# Designing a minibinder for very short patch repair endonuclease

The target is bacterial very short patch repair endonuclease.

Target sequence: MDKVSSTQRSWIMSRVRSQNSQAELVVRRLIYSMGFRYRLHRKDLPGKPDIVLARLKCVVFVNGCFWHQHRCKRGNRRPASNREYWIKKLQRNVSRDRLNIAKLKKQGWAVLVVWECQTAQRGGERLKRVVSKFLANRGQRPIKARP

Starting binder: MLEELKQAALNLFYQAQKNFDAEDAKQFKDFFKSELDFIAKDFAKKSPDGKKIKKKVKKYKKAFEKHFKKGDLAGFLEWLKSQ

Predicted complex (target, then binder):
């Protein structure tokens, strides 16, 4: 048994202190500043959405562009080595995303996908409009304005 | 520019850890190093200080290799945050 490899794999995969990417933090802070309350990473929902607004029956996924094959510069890139491994892995992710979103919609959830490239500094106002419109379409109102 | 580079590297690390299975340690290592090179090229095109960008990423890769060999990627993450 390759003890070093097994220990290293387990150690690597278990040592993340937070499930927060910078992109997730941007989106969470934005939603919070709009006055909405949410839960994080509900394990009981298809796809374990990053943000759950239960009272509005909405979920938000904050997707890495590479990992979920967003049609942007980053998402269109593929690593030069281990090409078969990567094609299989990324295709599985996209298929799983589609299935999970369909399941959520069947259960009555509205779903927003925010791509990590949309959380870039220059996209701040555009992201705000997208998220605000999504949440407003659900018709609930505790909005805390920040004058 | 250097803060944006650090944040890109941190995001790369977090996303890689989220998406790799335990059995994929070699693929994780190869992927992280290769993607840092890609990030360096992209940032260098956009910066008048492209030499600084590439030097900084070389430092990141060196620290990553050191910590990976020791099985100490939590230490690498803390090191990277401090940069």
């Amino acid at each position: 048994m390759d003890k070093v490899s097994s220990t290293q794999r387990s150690w690597i995969m278990s040592r993340v202190r937070s499930q927060n990417s910078q992109a997730e933090l941007v989106v969470r802070r934005l939603i919070y500043s709009m006055g909405f309350r949410y839960r994080l990473h509900r394990k009981d929902l298809p796809g374990k959405p990053d943000i759950v607004l239960a009272r509005l029956k909405c979920v938000v996924f904050v997707n890495g562009c590479f990992w979920h094959q967003h049609r942007c510069k980053r998402g269109n890139r593929r690593p030069a080595s281990n090409r078969e491994y990567w094609i299989k892995k990324l295709q599985r992710n996209v298929s799983r995303d589609r299935l999970n979103i369909a399941k959520l919609k069947k259960q009555g959830w509205a779903v927003l996908v925010v791509w990590e490239c949309q959380t870039a500094q220059r996209g701040g106002e555009r992201l705000k409009r997208v998220v605000s419109k999504f949440l407003a379409n659900r018709g609930q109102r505790p909005i805390k304005a920040r004058p | 520019m250097l803060e944006e580079l650090k944040q890109a590297a941190l995001n790369l690390f977090y996303q890689a850890q989220k998406n790799f299975d335990a059995e994929d340690a070699k693929q994780f290592k190869d992927f992280f190093k290769s993607e840092l090179d890609f990030i360096a090229k992209d940032f260098a095109k956009k910066s008048p200080d492209g030499k600084k960008i590439k030097k900084k990423v070389k430092k990141y890769k060196k620290a990553f290799e050191k910590h990976f060999k020791k099985g100490d990627l939590a230490g690498f993450l803390e090191w990277l945050k401090s940069q």

Every structure and binding outcome here comes from computation rather than experiment.

## Step 1: D24E+E35T

Q: Is the binder with D24E+E35T better, worse or the same as the starting design?

A: Worse, by prediction, so both swaps are dropped. Binder D24 hydrogen-bonds to target Y85, and binder E35 forms salt bridges with target R74 and R77. The variant cannot be placed reliably, but threonine's lack of charge is a plausible cost.

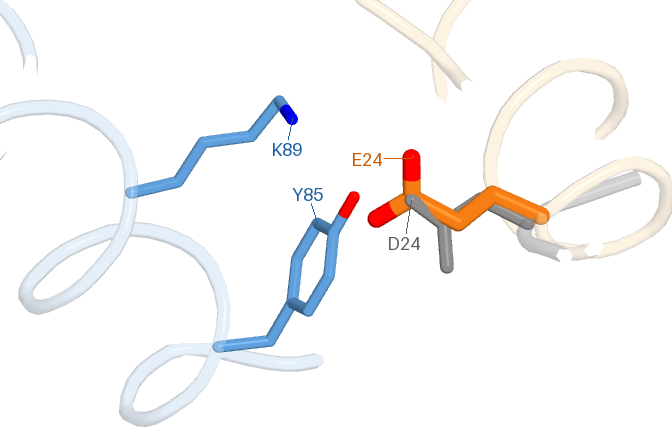
D24E overlaid on the earlier pose near target Y85 and K89, with the old side chain gray, the new one orange and target residues blue. Here and below, any dashes link polar atoms that lie close in one sampled model; the text goes by what most predictions agree on, which may be fewer bonds.

## Step 2: Q17R+A74L

Q: Does Q17R+A74L loosen the binder's hold?

A: No, the predicted hold is about the same. As the pose shifts, binder position 17 trades target V16 for W11, and the new leucine reaches target R15 and V16. A salt bridge to target K73 disappears, perhaps offsetting the gains. The starting design remains the current lead.

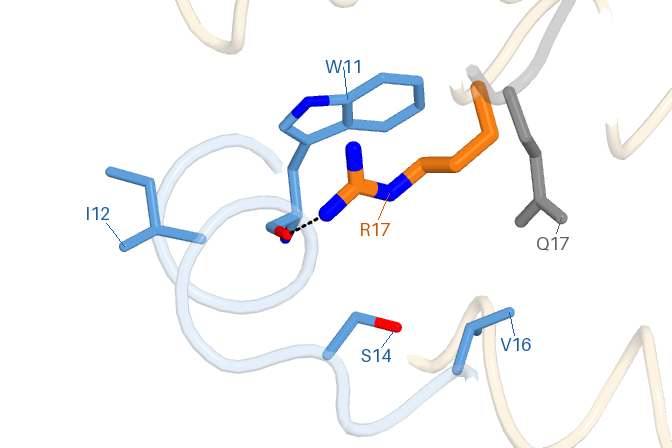
Q17R with target W11, I12, S14 and V16.

## Step 3: Q7R+Q27N

Q: What does Q7R+Q27N do to the strength of the complex?

A: Nothing notable in the model, and neither swap is kept. The asparagine stays against target Y85 and adds a hydrogen bond to target N82, without evident benefit. The arginine finds no lasting partner.

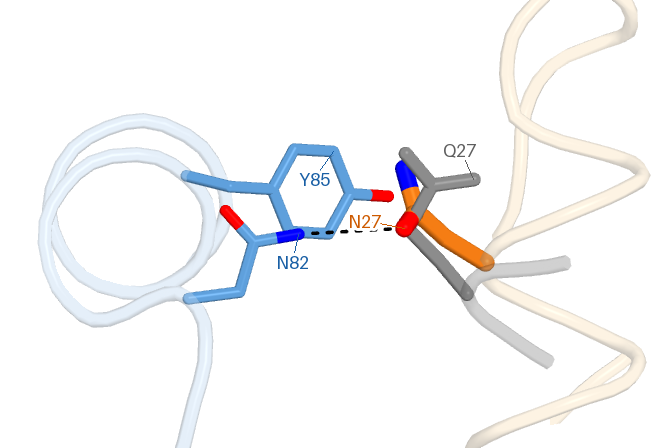
Q27N with target N82 and Y85.

## Step 4: L12R+L73M

Q: Does L12R+L73M favor or disfavor binding?

A: It is predicted to do neither, so the current lead stands. The new arginine sits near the similarly charged target R74, while methionine keeps target W11 and exchanges I12 for S14. Any repulsion seems mild or compensated.

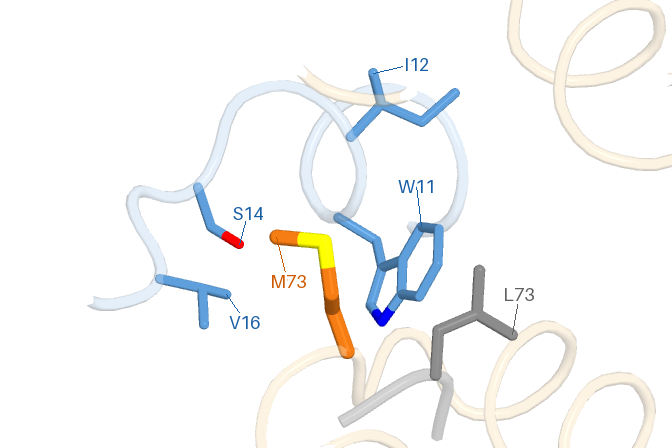
L73M with target W11, I12, S14 and V16.

## Step 5: F68L+G71I

Q: How would F68L+G71I change the interaction?

A: It is expected to change little, and the pair is set aside. Binder position 68 loses its packing against target I12, and the new isoleucine only grazes target V4 and I12. Elsewhere, a salt bridge to target K89 appears as one to K73 goes.

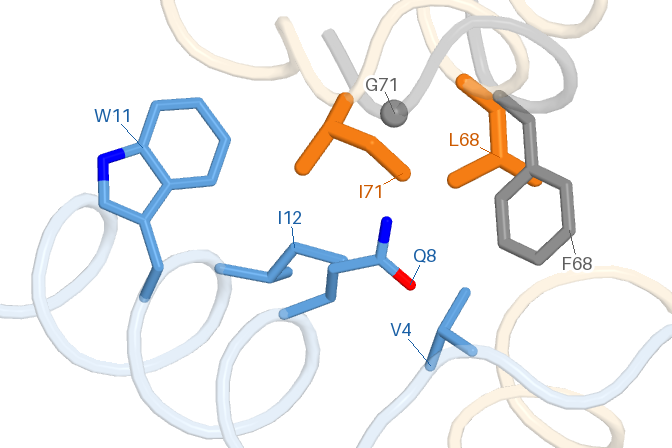
G71I and F68L with target V4, Q8, W11 and I12.

## Step 6: F20V+Q27E

Q: Is F20V+Q27E better, worse or the same as the current lead?

A: About the same in predicted binding, so neither swap stays. Valine retains target W67 and W86, loses M13 and Y85, and picks up W11. Glutamate rests against target N82 and Y85. Binder position 20 apparently can do without a ring.

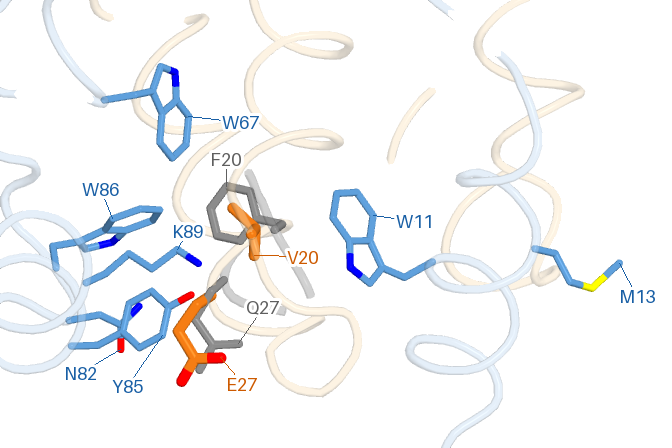
F20V and Q27E with target W11, W67, N82, Y85 and W86.

## Step 7: A16S+D72E

Q: Does A16S+D72E reduce how well the binder holds on?

A: No, the computed hold is essentially unaffected, and the current lead stands. Serine, like alanine before it, only brushes the target. Binder positions 72 and 73 gain backbone hydrogen bonds to target S10, which seem to add little.

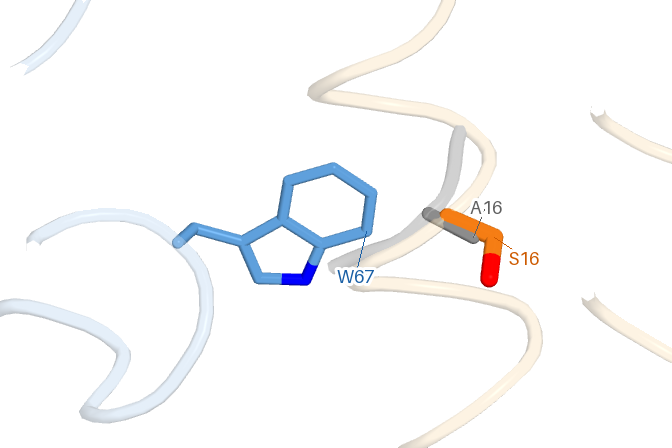
A16S with target W67.

## Step 8: A22L+E35L

Q: What does A22L+E35L do to the strength of the complex?

A: It is predicted to weaken it, and is discarded. No dependable pose emerges. Binder A22 lies close to target R9, S10 and M13, where leucine might crowd, while replacing binder E35 again removes the charge that pairs with two target arginines.

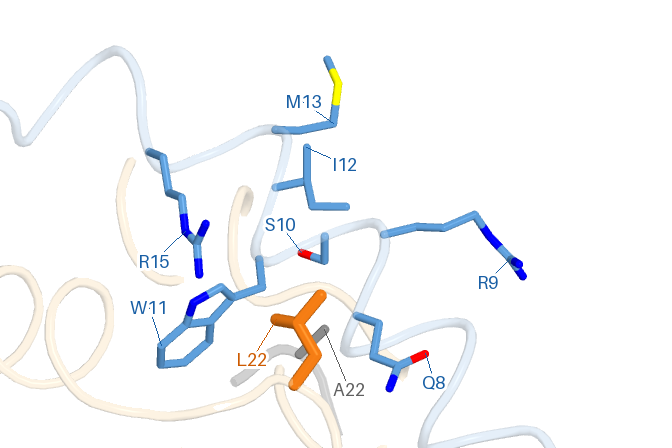
A22L with target R9, S10, M13 and their neighbors.

## Step 9: Q17D+F31Y

Q: Does Q17D+F31Y favor or disfavor binding?

A: It favors predicted binding and becomes the current lead. Binder position 17 leaves target V16 for M13 and forms a salt bridge with target R17. The tyrosine loses target P79 but stays among the aromatic F66, W67 and W86, adding a hydrogen bond to W67. Either new polar contact could help, though the pose also shifts and neither swap is tested alone.

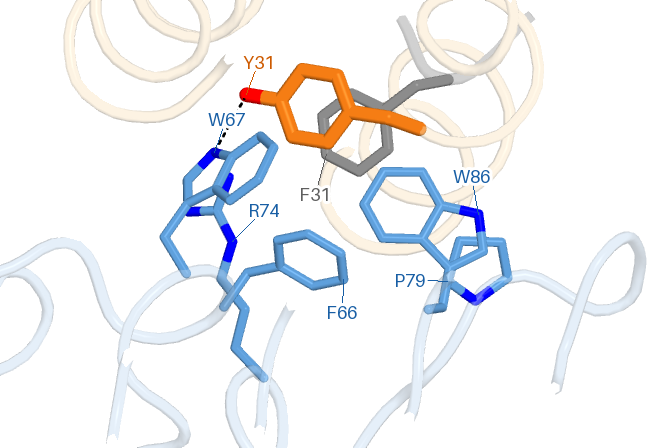
F31Y with target F66, W67, R74, P79 and W86.

## Step 10: Y14W+D24Q

Q: How would Y14W+D24Q change the interaction?

A: Hardly at all in the model, so the current lead stays. Tryptophan lies against target V16 and S21 but loses tyrosine's hydrogen bond to target E24. Glutamine gives up target Y85 and K89. The contacts don't explain why these losses cost so little.

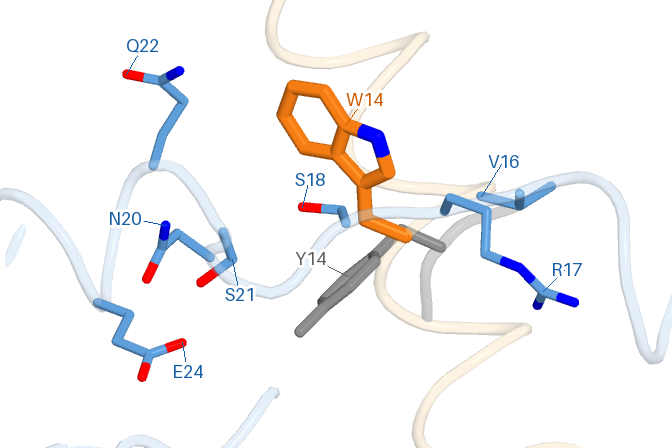
Y14W with target V16, R17, S21 and E24.

## Step 11: D21P+K69L

Q: Is D21P+K69L better, worse or the same as the current lead?

A: Far worse, by prediction, and it is dropped. Binder D21 pairs with target K89, and binder K69 makes a backbone hydrogen bond to target K3. Proline removes a charge and may distort the loop, but without a reliable pose the cause is uncertain.

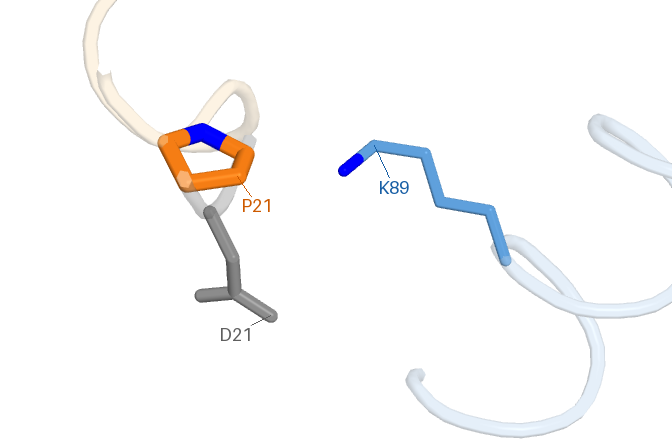
D21P with target K89.

## Step 12: F20L+A25M

Q: Does F20L+A25M loosen the binder's hold?

A: No, the predicted hold becomes firmer, and both swaps join the current lead. Leucine keeps target W67 while releasing R9 and W86, and methionine settles against target R9. Packing on target M13 and V4 is lost elsewhere, so the contacts offer no clear reason for the gain.

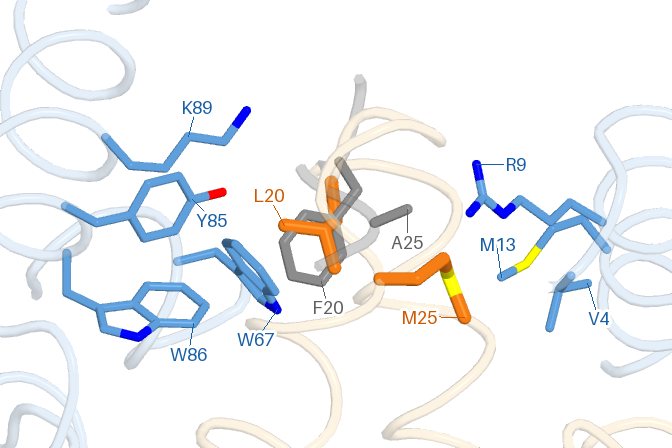
F20L and A25M with target V4, R9, W67 and W86.

## Step 13: Y14D+F38M

Q: What does Y14D+F38M do to the strength of the complex?

A: It greatly weakens the modelled complex and is rejected. Binder Y14 lies across target V16, S21 and E24, hydrogen-bonding to the last. Aspartate puts a negative charge beside that glutamate, which probably repels it. Methionine also loses phenylalanine's contact with target K73.

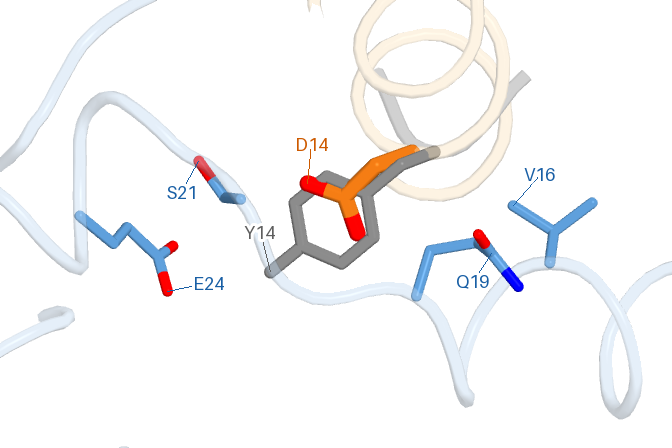
Y14D with target V16, Q19, S21 and E24.

## Step 14: A16L+K81E

Q: Does A16L+K81E favor or disfavor binding?

A: It strongly disfavors predicted binding, so neither swap stays. Locally both look attractive: leucine reaches target M13, and glutamate turns a like-charge pairing with target R15 into a salt bridge. However, binder Y14 loses its packing against target S21 and E24, perhaps because the bulkier leucine alters how their shared helix sits.

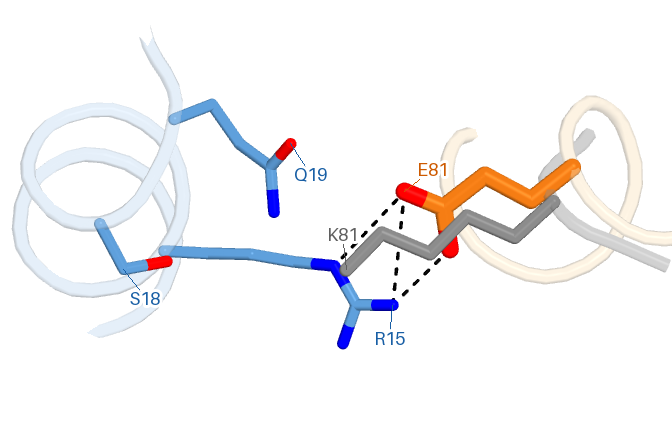
K81E with target R15, S18 and Q19.

## Step 15: Q27Y+A74H

Q: How would Q27Y+A74H change the interaction?

A: It is expected to strengthen it, and the current lead takes both swaps. Tyrosine keeps target Y85 and W86 and extends to N82, while histidine retains target W11 but loses I12. A broad ring plausibly suits the aromatic patch better than glutamine, though histidine may contribute too.

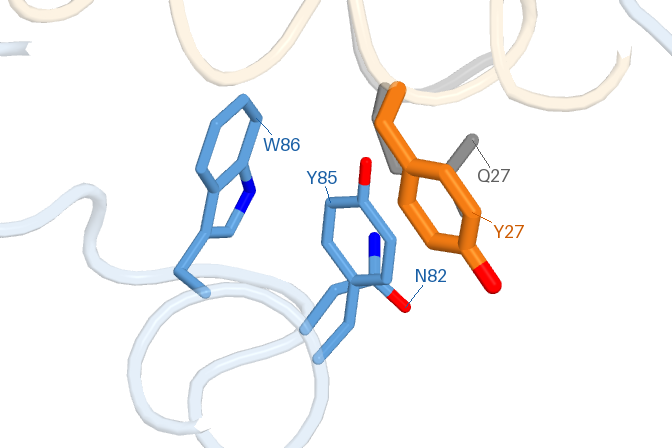
Q27Y with target N82, Y85 and W86.

## Step 16: Y14Q+E35A

Q: Is Y14Q+E35A better, worse or the same as the current lead?

A: Worse in predicted binding, and it is discarded. Glutamine replaces tyrosine's contacts with hydrogen bonds to the target backbone at Q19 and S21. Alanine forfeits the salt bridges to target R74 and R77. The pose also moves, separating binder D17 from target R9 and M13, so several losses may add up.

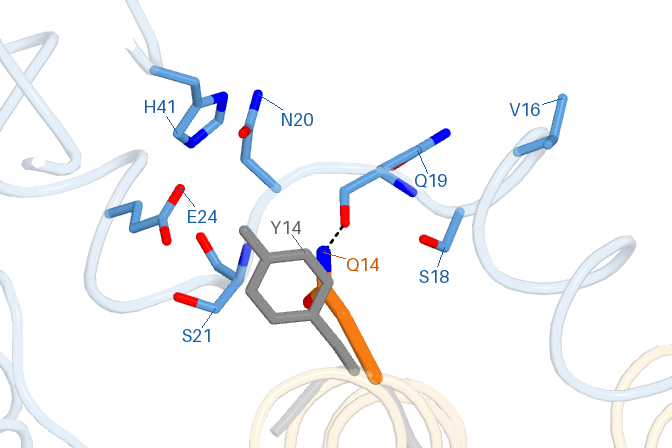
Y14Q with target V16, Q19, S21 and E24.

## Step 17: L77V+K81A

Q: Does L77V+K81A reduce how well the binder holds on?

A: No, the computed hold is about the same, and the current lead stands. Valine keeps target W11 and adds R15, while binder L73 loses target I12. Alanine removes a positive charge near target R15 with no net benefit, suggesting that repulsion is minor.

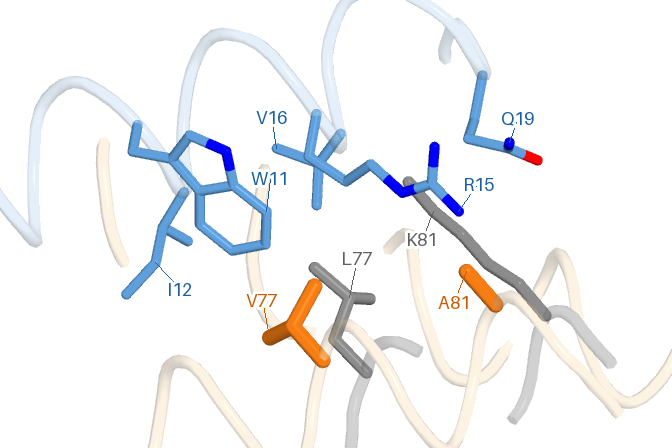
L77V and K81A with target W11, I12 and R15.

## Step 18: Q7V+L20Y

Q: What does Q7V+L20Y do to the strength of the complex?

A: It weakens it in the model and is dropped. Tyrosine loses leucine's packing on target W67 and backbone hydrogen bond to target R9, while valine only skims the surface. The larger, more polar side chain may fit this loop site poorly, despite new contacts elsewhere.

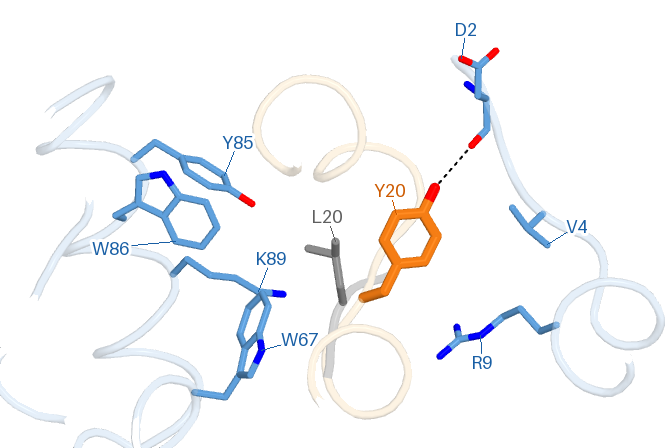
L20Y with target V4, R9, W67 and W86.

## Step 19: M25E+D72T

Q: Does M25E+D72T favor or disfavor binding?

A: It strongly disfavors predicted binding and is not kept. Both original residues touch the target only lightly. Glutamate now meets target T7, and threonine has no lasting partner. The pose shifts and binder Y14 loses target V16 and E24, so the damage may be indirect.

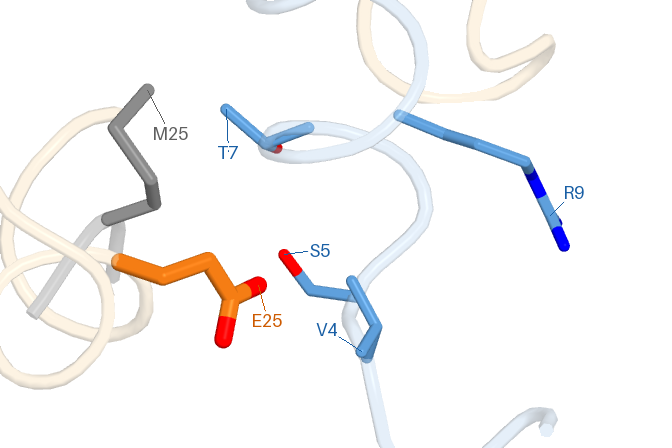
M25E with target V4, S5, T7 and R9.

## The resulting design

The best design is the one from step 15, carrying Q17D+F20L+A25M+Q27Y+F31Y+A74H. Its predicted binding is far better than the starting design's, and its interface is modelled with confidence.

Final binder: MLEELKQAALNLFYQADKNLDAEDMKYFKDYFKSELDFIAKDFAKKSPDGKKIKKKVKKYKKAFEKHFKKGDLHGFLEWLKSQ

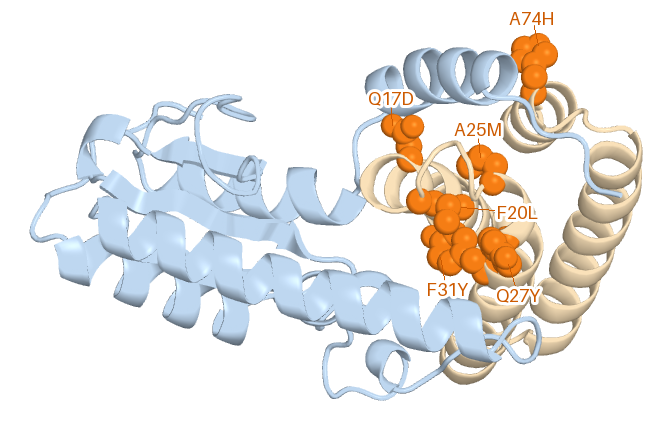
The whole final complex, with the target pale blue, the binder pale orange and side chains that differ from the start as orange spheres.

## What this target wants

Because every swap comes paired with another, these preferences are inferences.

The predictions favor covering the target's aromatic patch of F66, W67, Y85 and W86 with tyrosines at binder positions 27 and 31 and a medium-sized hydrophobic residue, such as leucine, at 20. Binder position 14 suits an aromatic ring against target V16 and S21, either tyrosine or tryptophan.

They also favor acidic side chains facing several of the target's positive charges: binder E35 with target R74 and R77, binder D21 with target K89, and binder D17 with target R9 in the final pose. Binder E35 has the most support, since every variant replacing it fares worse. Binder K18, paired with target E24 and D50, and binder D30, hydrogen-bonded to target N82 and W86, look useful but are untested.

The predictions argue against an uncharged binder residue at 35, aspartate or glutamine at 14 and, more tentatively, leucine at 16, tyrosine at 20, proline at 21 and glutamate at 25. A new salt bridge at the edge is unlikely to pay off if established packing is lost along with it.